The target is an HTH arsR-type domain-containing protein from Paenibacillaceae.

Target sequence: MKVLYHPERDDIQLSSVLYALSDPIRLSVVAEMRRSGERPCNYFEVPIAKSTLSHHIRTLREAGVITTRIQGTQRFISVREEDLEARFPGLLNSILEAYEKTQSQEQCAESE

Starting minibinder sequence: SPSKKSFGEFLKELEKDPDFNKKIDSEVMRFFGKIVAAYVAGNKKEAKEYAEELAKNPKAKKFAKLIEGMKEALS

A model of the two together, with the target as the first chain:
């Protein structure tokens, strides 16, 4: 039986969180879970190999951004919102608000 | 420098910076988040503008060298 690594709340590092969220796939996964809650890993329809998605999920987990619940053959992931807010008040909200605002503006910039 | 370091690689190296990972002013911290968000969204210009604004903030004075490194990595 394998125990998945999750840092304790007080061991979550700012640099690790910023690195984990510095990728379009990882940030989009986090943004979706903020909207929809806990999801199985296969919920996320991204145009990448399954092994690459698993690596992204591991990066998020080991940085302390998400937690994983194992149920049978499935892994369910969710954002560690309370831990992240306690360690870094307002950080995740600031990141997601800026990201979603920029995404909307870029969709409107086709005439460039 | 010819050995170009990606912004993601720069962020990963911050794990070795103990001052960055100590308690940080929450306004400064959220600015670092905005820089990352703009970068991920593909807007390097906006990310650089956030970094320039952060560099002028007195609360970010001890991170001046770090912020300059970010601006270079965003170029």
């Amino acid at each position: 039986m394998k125990v998945l690594y999750h840092p304790e709340r007080d061991d979550i590092q700012l640099s690790s969180v910023l690195y984990a969220l510095s990728d379009p796939i990882r940030l989009s996964v986090v943004a979706e879970m903020r909207r929809s809650g806990e999801r199985p890993c296969n919920y996320f329809e991204v145009p990448i190999a399954k092994s690459t998605l698993s690596h992204h999920i591991r990066t998020l987990r080991e940085a302390g951004v998400i937690t994983t619940r194992i149920q049978g053959t499935q892994r369910f992931i969710s954002v560690r919102e309370e831990d992240l807010e306690a360690r870094f008040p307002g950080l995740l909200n600031s990141i997601l608000e800026a990201y979603e605002k920029t995404q909307s503006q870029e969709q409107c910039a086709e005439s460039e | 420098s010819p050995s170009k370091k990606s912004f993601g690689e720069f962020l990963k190296e911050l794990e070795k910076d103990p001052d960055f990972n100590k308690k940080i002013d929450s306004e400064v911290m959220r600015f670092f988040g905005k820089i990352v968000a703009a970068y991920v969204a593909g807007n390097k210009k906006e990310a650089k503008e956030y970094a320039e604004e952060l560099a002028k903030n007195p609360k970010a004075k001890k991170f001046a060298k770090l912020i300059e490194g970010m601006k270079e990595a965003l170029s």

All structures and binding outcomes described here are computed predictions rather than experimental measurements.

## Mutant 1: V36S

The predicted effect of V36S on binding, judged against the starting design, is a reduction. V36, in the binder's third helix, rests against target L18 and S22, whereas serine only grazes these residues and target L21. A small polar side chain probably covers this partly hydrophobic patch less well. The starting design remains the template, the best design so far and the basis for the next mutant.

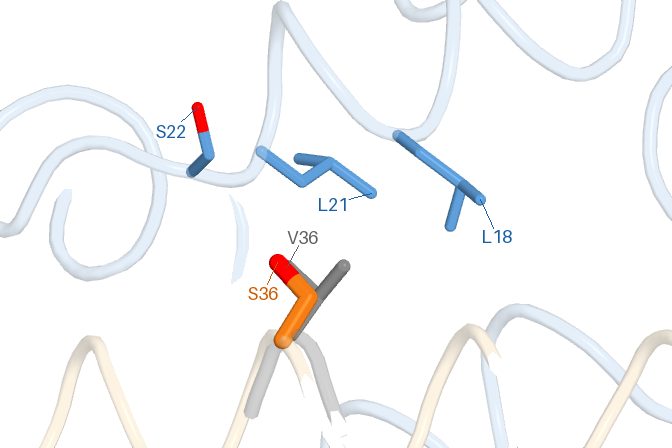
V36S beside target L18, L21 and S22, with the old side chain in gray, the new one in orange and target residues in blue. Throughout, dashed lines are the polar contacts of just the one model drawn; a bond that most other predictions lack is treated as absent in the text.

## Mutant 2: F20M/R30K/N43G

F20M/R30K/N43G is expected to weaken the complex greatly. In helix 2, F20 covers target L14, S15 and L18, while methionine reaches only L14. In helix 3, lysine loses R30's hydrogen bond to the backbone of target P89, and glycine removes the faint contacts of loop residue N43. The binder shifts, and its N21 loses hydrogen bonds to target L14 and S15. Losing the aromatic ring is a plausible cause, though no replacement is tested alone.

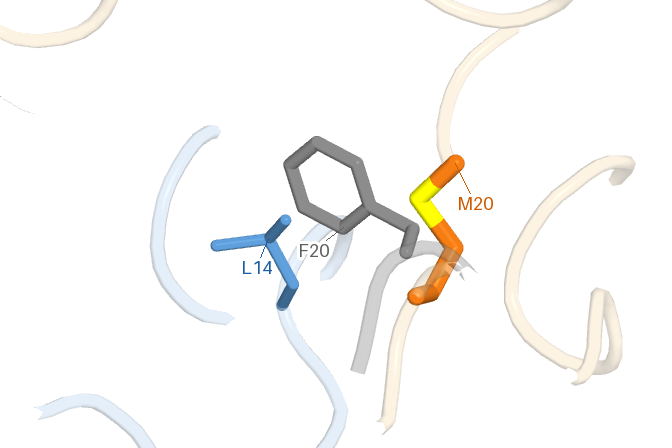
F20M near target L14, with the old binder laid onto the new pose.

## Mutant 3: G8Q/L11F/G33A

The G8Q/L11F/G33A mutant is predicted to gain affinity for the target. In helix 1, glutamine lies against target Y19, which G8 hardly reached, and phenylalanine extends position 11's contact from Y19 to target S15 and L18 as well. In helix 3, the new alanine methyl meets target I95. Each larger side chain seems to fill available space, although their contributions cannot be separated. This mutant becomes the template.

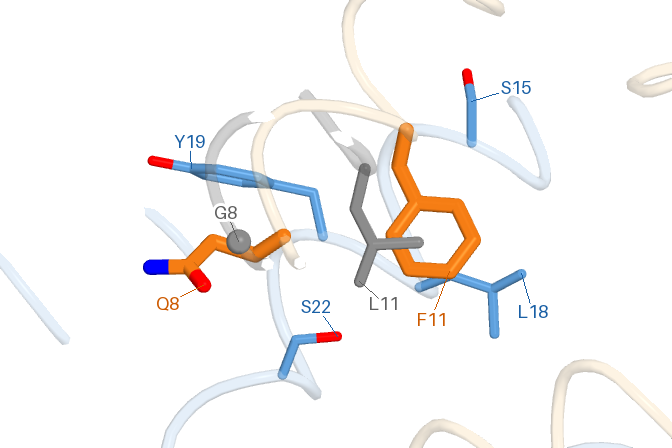
L11F and G8Q with target S15, L18, Y19 and S22.

## Mutant 4: A33H

In the A33H mutant, the modelled interaction with the target is much weaker. Alanine sits against target I95; histidine instead meets target L14, F88 and L91 and hydrogen-bonds to the P89 backbone. These contacts come with a shifted pose, in which binder F11 and K12 leave target Y19 and binder F20 leaves target L14. The polar ring appears too bulky for the space alanine occupies, so the template keeps A33.

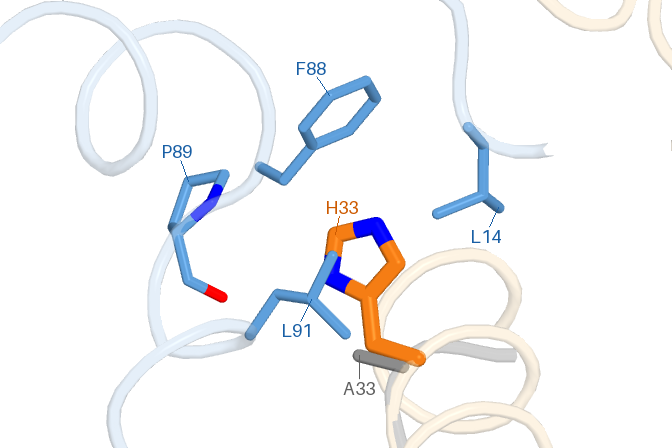
A33H with target L14, F88, P89 and L91, with the old binder laid onto the new pose.

## Mutant 5: F11I/A33V/A37L

On this prediction, F11I/A33V/A37L would make binding far weaker. Isoleucine retains F11's contacts with target L18 and Y19 but loses S15. Valine gives up A33's contact with target I95, and leucine at 37 meets target S94 and I95 instead of I95, A98 and Y99. The pose shifts, perhaps because larger side chains at 33 and 37, a turn apart, push helix 3 out of place. The template is unchanged.

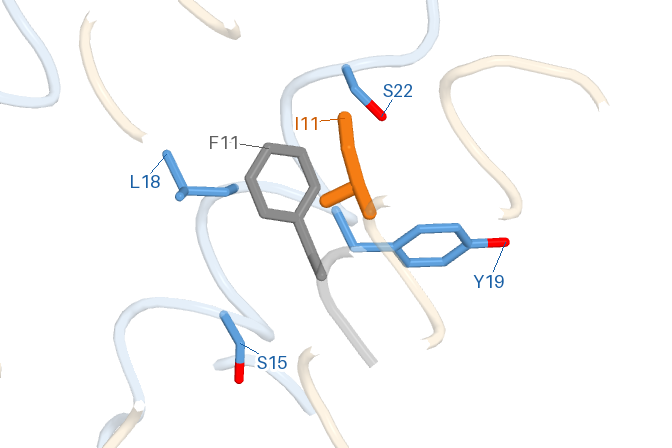
F11I with target S15, L18, Y19 and S22.

## Mutant 6: V40A

Judged against the template, the computed effect of V40A on binding is neutral. V40, in helix 3, touches target S22, D23, P24, L27 and Y99, and alanine loses P24 and Y99. Meanwhile, binder V36 gains contact with target L21 and binder Y39 with target S22, which may compensate. A well-connected residue can therefore prove replaceable. With no clear gain, V40 stays.

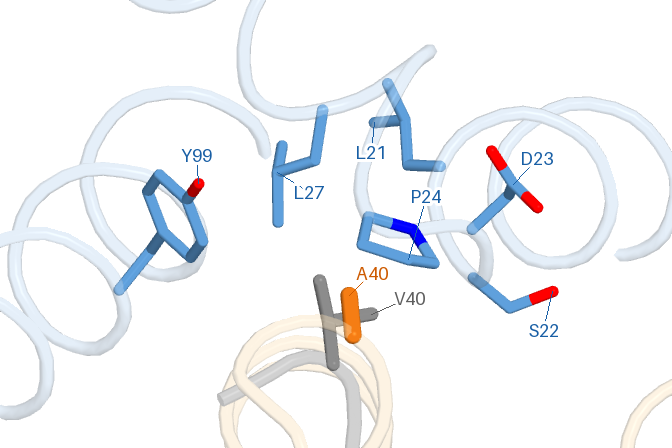
V40A with target L21, S22, D23, P24, L27 and Y99.

## Mutant 7: L14D/I24V/F32Y

L14D/I24V/F32Y is expected to leave the complex much weaker. Binder position 14 only brushes target S15 with either side chain, and loop position 24 keeps its contact with target L14. In helix 3, tyrosine engages target L14 and L18, where F32 only skimmed L18. Binder M29 loses target L14, but the contacts hardly explain so large a drop. The new charge or hydroxyl may be poorly accommodated in greasy surroundings. None of these replacements is kept.

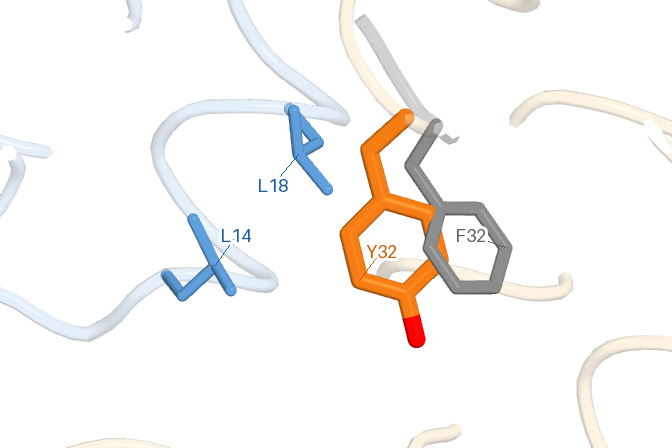
F32Y with target L14 and L18.

## Mutant 8: A37G

The A37G mutant is predicted to bind more tightly than the template. A37 presses against target I95, A98 and Y99, while glycine makes only light contact with these and target L27. Elsewhere, binder Q8 gains a hydrogen bond to the backbone of target S22, and binder M29 recovers a contact with target P89. Glycine usually destabilizes a helix, but removing the methyl here may let the binder seat better. A37G joins the template.

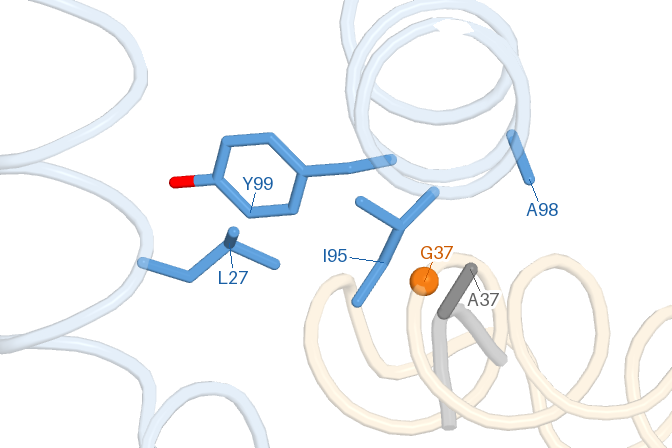
A37G with target L27, I95, A98 and Y99.

## Mutant 9: F20T/M29F/V36F

With F20T/M29F/V36F, the modelled interaction is greatly weakened. Threonine makes no lasting contact in place of F20. In helix 3, phenylalanine at 29 keeps target L14, F88 and L91 but loses P89, while phenylalanine at 36 adds target L18 and L21 to S22 and I95. Binder Q8 and F11 both lose target Y19. The missing ring at 20 and crowding at 36 are both possible causes, and the template stands.

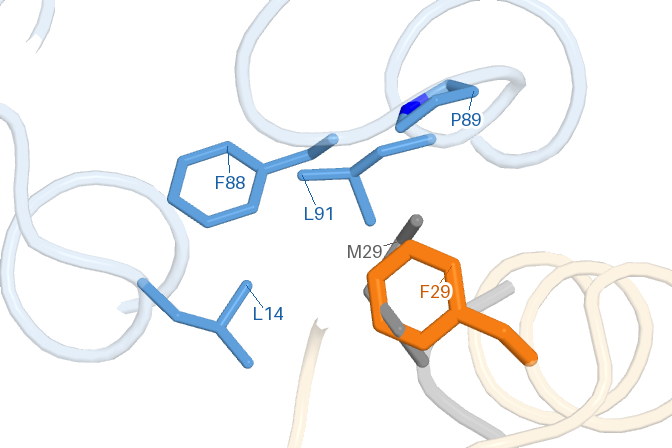
M29F with target L14, F88, P89 and L91.

## Mutant 10: L14I

On this prediction, L14I would make little difference to binding. At this helix 1 position, leucine and isoleucine alike only graze target S15, although binder Q8 gains a hydrogen bond to target R26. Exchanging similar hydrophobic side chains at the edge of the interface seems harmless. The template keeps leucine.

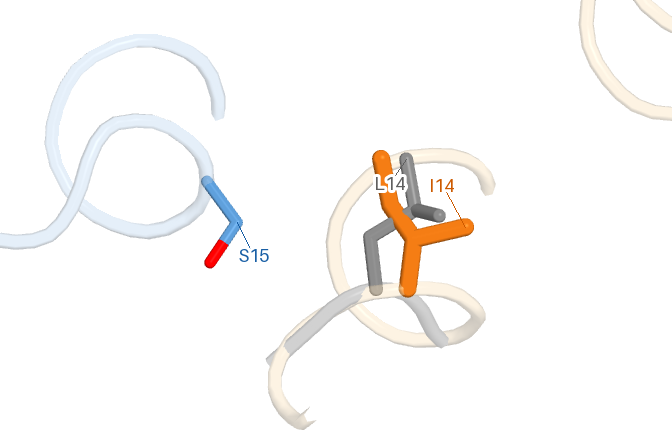
L14I beside target S15.

## Mutant 11: Q8Y/K34E/E46T

The predicted effect of Q8Y/K34E/E46T on binding is neutral. Tyrosine preserves Q8's contacts with target Y19 and S22, but not its backbone hydrogen bond. In helix 3, reversing the charge at 34 moves its contact from target S94 to A98. In helix 4, threonine trades E46's salt bridge with target K101 for contact with T102. New packing, including binder V36 against target L18, may offset the lost polar interactions. The mutant is not carried forward.

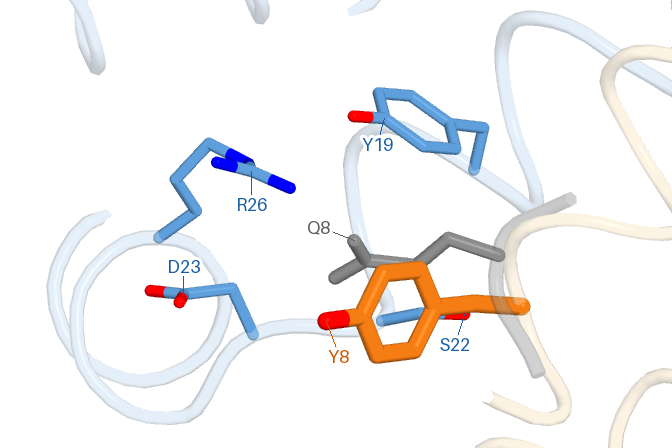
Q8Y with target Y19, S22, D23 and R26.

## Mutant 12: Q8H/F32L/A33V

Q8H/F32L/A33V is expected to weaken the complex severely. Histidine holds target Y19 but loses Q8's contact and hydrogen bond with S22. Leucine at 32 meets target L18 more fully than phenylalanine does, and valine at 33 touches target L91 as well as I95. However, binder F20 loses target L18, and binder M29 loses target P89 and L91. A33V also appears in mutant 5, making crowding by its branched side chain a reasonable but unproven explanation. The template is retained.

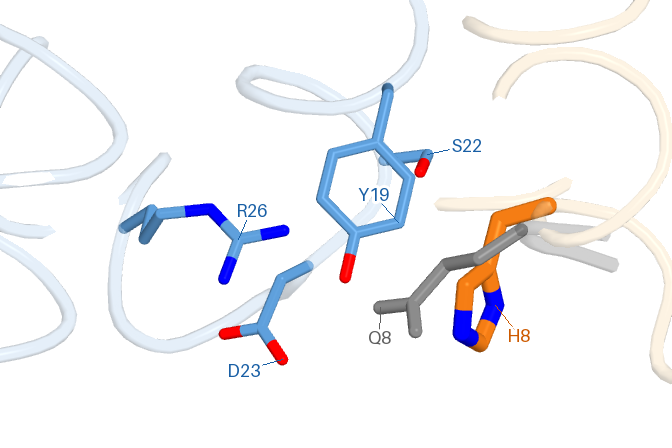
Q8H with target Y19, S22, D23 and R26.

## Mutant 13: F20Q/K34L/V40K

The F20Q/K34L/V40K mutant is predicted to lose a great deal of affinity. It cannot be placed reliably on the target, so its contacts are unknown. In the template, F20 covers target L14, S15 and L18, K34 touches target S94, and V40 lies against target S22, P24, L27 and Y99. Polar glutamine and long, charged lysine probably suit the largely hydrophobic sites at 20 and 40 poorly. These replacements are dropped.

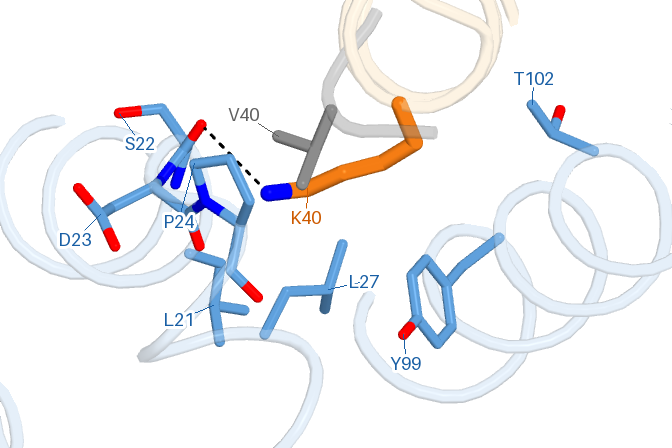
V40K with target L21, S22, D23, P24, L27, Y99 and T102.

## Mutant 14: M29F/R30K/A38L

In the M29F/R30K/A38L mutant, the computed interaction is preserved. Phenylalanine takes over M29's contacts with target L14, F88, P89 and L91. Lysine keeps R30's contacts with target G90 and S94 without the hydrogen bond to P89, and leucine at 38, also in helix 3, reaches target A98, which alanine only skims. Tolerance of M29F and R30K here casts more suspicion on the other replacements in mutants 2 and 9, both of which remove F20. The template stays as it is.

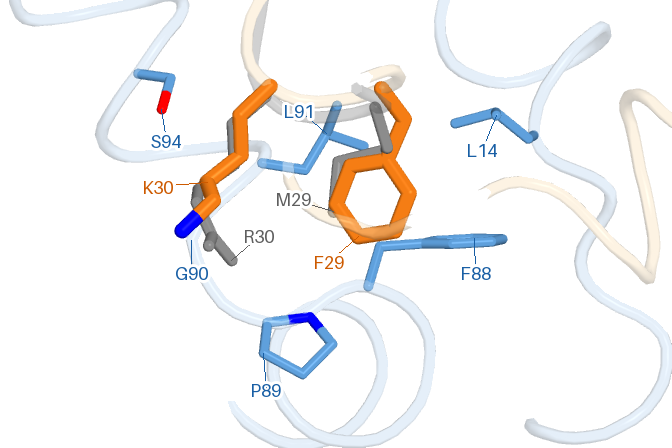
M29F and R30K with target L14, F88, P89, G90, L91 and S94.

## Mutant 15: E46S

By this prediction, E46S would leave binding about the same. Serine gives up the salt bridge to target K101 and touches T102 instead, while binder K34 and Y50 gain contact with target A98. Together with mutant 11, this suggests that the salt bridge adds little, as is common where water competes for the charges. E46 remains in the template.

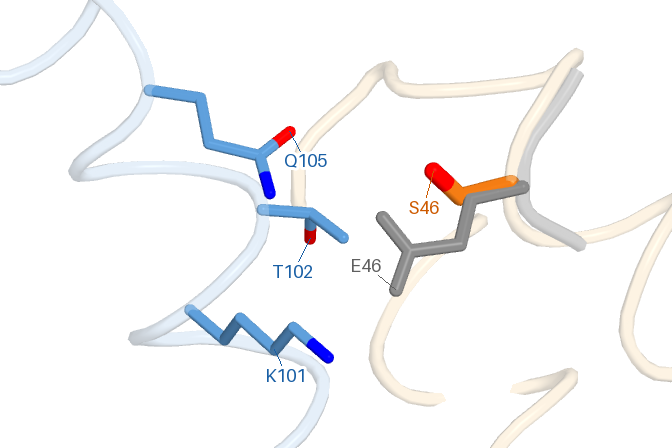
E46S with target K101, T102 and Q105.

## Mutant 16: A41G

Against the template, the modelled effect of A41G on binding is neutral. A41, in helix 3, rests against target Y99 and T102, whereas glycine only brushes these and target Q103 and E106. The methyl seems dispensable, but removing it does not repeat the benefit predicted a turn earlier at 37. The template keeps alanine.

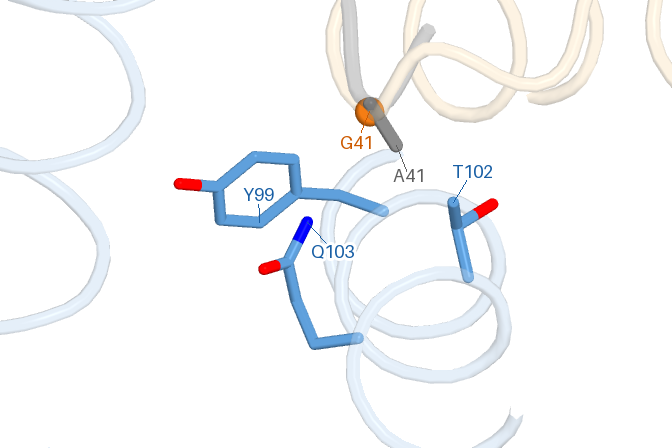
A41G with target Y99, T102 and Q103.

## Mutant 17: L14Q/A33M/G37F

L14Q/A33M/G37F is expected to weaken the complex drastically, and no trustworthy bound arrangement emerges. In the template, binder L14 is peripheral, A33 meets target I95, and G37 lies near target L27, I95, A98 and Y99. Methionine and phenylalanine probably cannot fit where helix 3 approaches the target so closely, though glutamine at 14 may also contribute. The mutant is set aside.

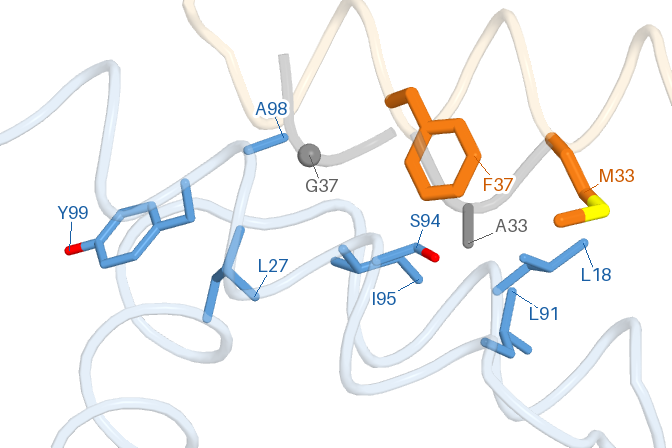
G37F and A33M with target L18, L27, L91, S94, I95, A98 and Y99.

## What the predictions favor

The best design overall is mutant 8, which carries G8Q/L11F/G33A/A37G. It is predicted to bind more strongly than the starting design, and its interface is modelled with confidence.

Final sequence: SPSKKSFQEFFKELEKDPDFNKKIDSEVMRFFAKIVGAYVAGNKKEAKEYAEELAKNPKAKKFAKLIEGMKEALS

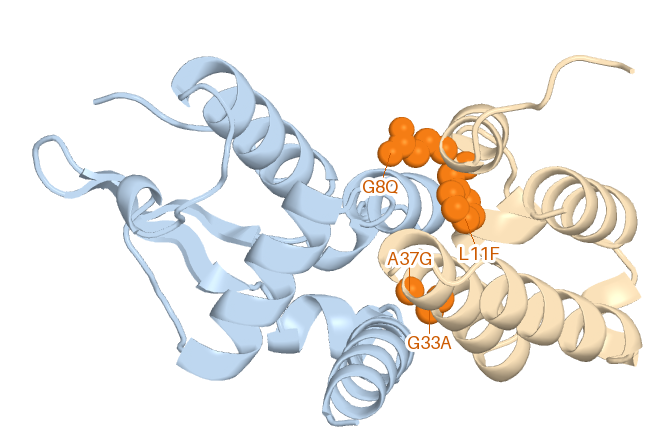
The whole final complex, with the target in pale blue, the binder in pale orange and side chains that differ from the start as orange spheres.

The predictions favor a binder that covers target L14, S15, L18 and Y19 with the aromatic rings of F11 and F20. Every mutant lacking F20 fares far worse, although each has other replacements too. Nearby, binder Q8 lies against target Y19 and hydrogen-bonds to S22, while binder N21, never varied, hydrogen-bonds to target L14 and S15.

Along helix 3, size appears decisive. The favored residues are alanine at 33 and glycine at 37, facing target I95 and its neighbors. Position 29 accepts a large hydrophobic side chain, methionine or phenylalanine, against target L14, F88, P89 and L91. Position 36 favors valine over serine, and position 40 accepts valine or alanine. The hydrogen bond from binder R30, the salt bridge from binder E46 and the methyl of binder A41 all appear dispensable.

The models argue against anything larger than alanine at 33, bulk at 37 and small or polar substitutes for F20. More tentatively, they also discourage charge at binder positions 14 and 40.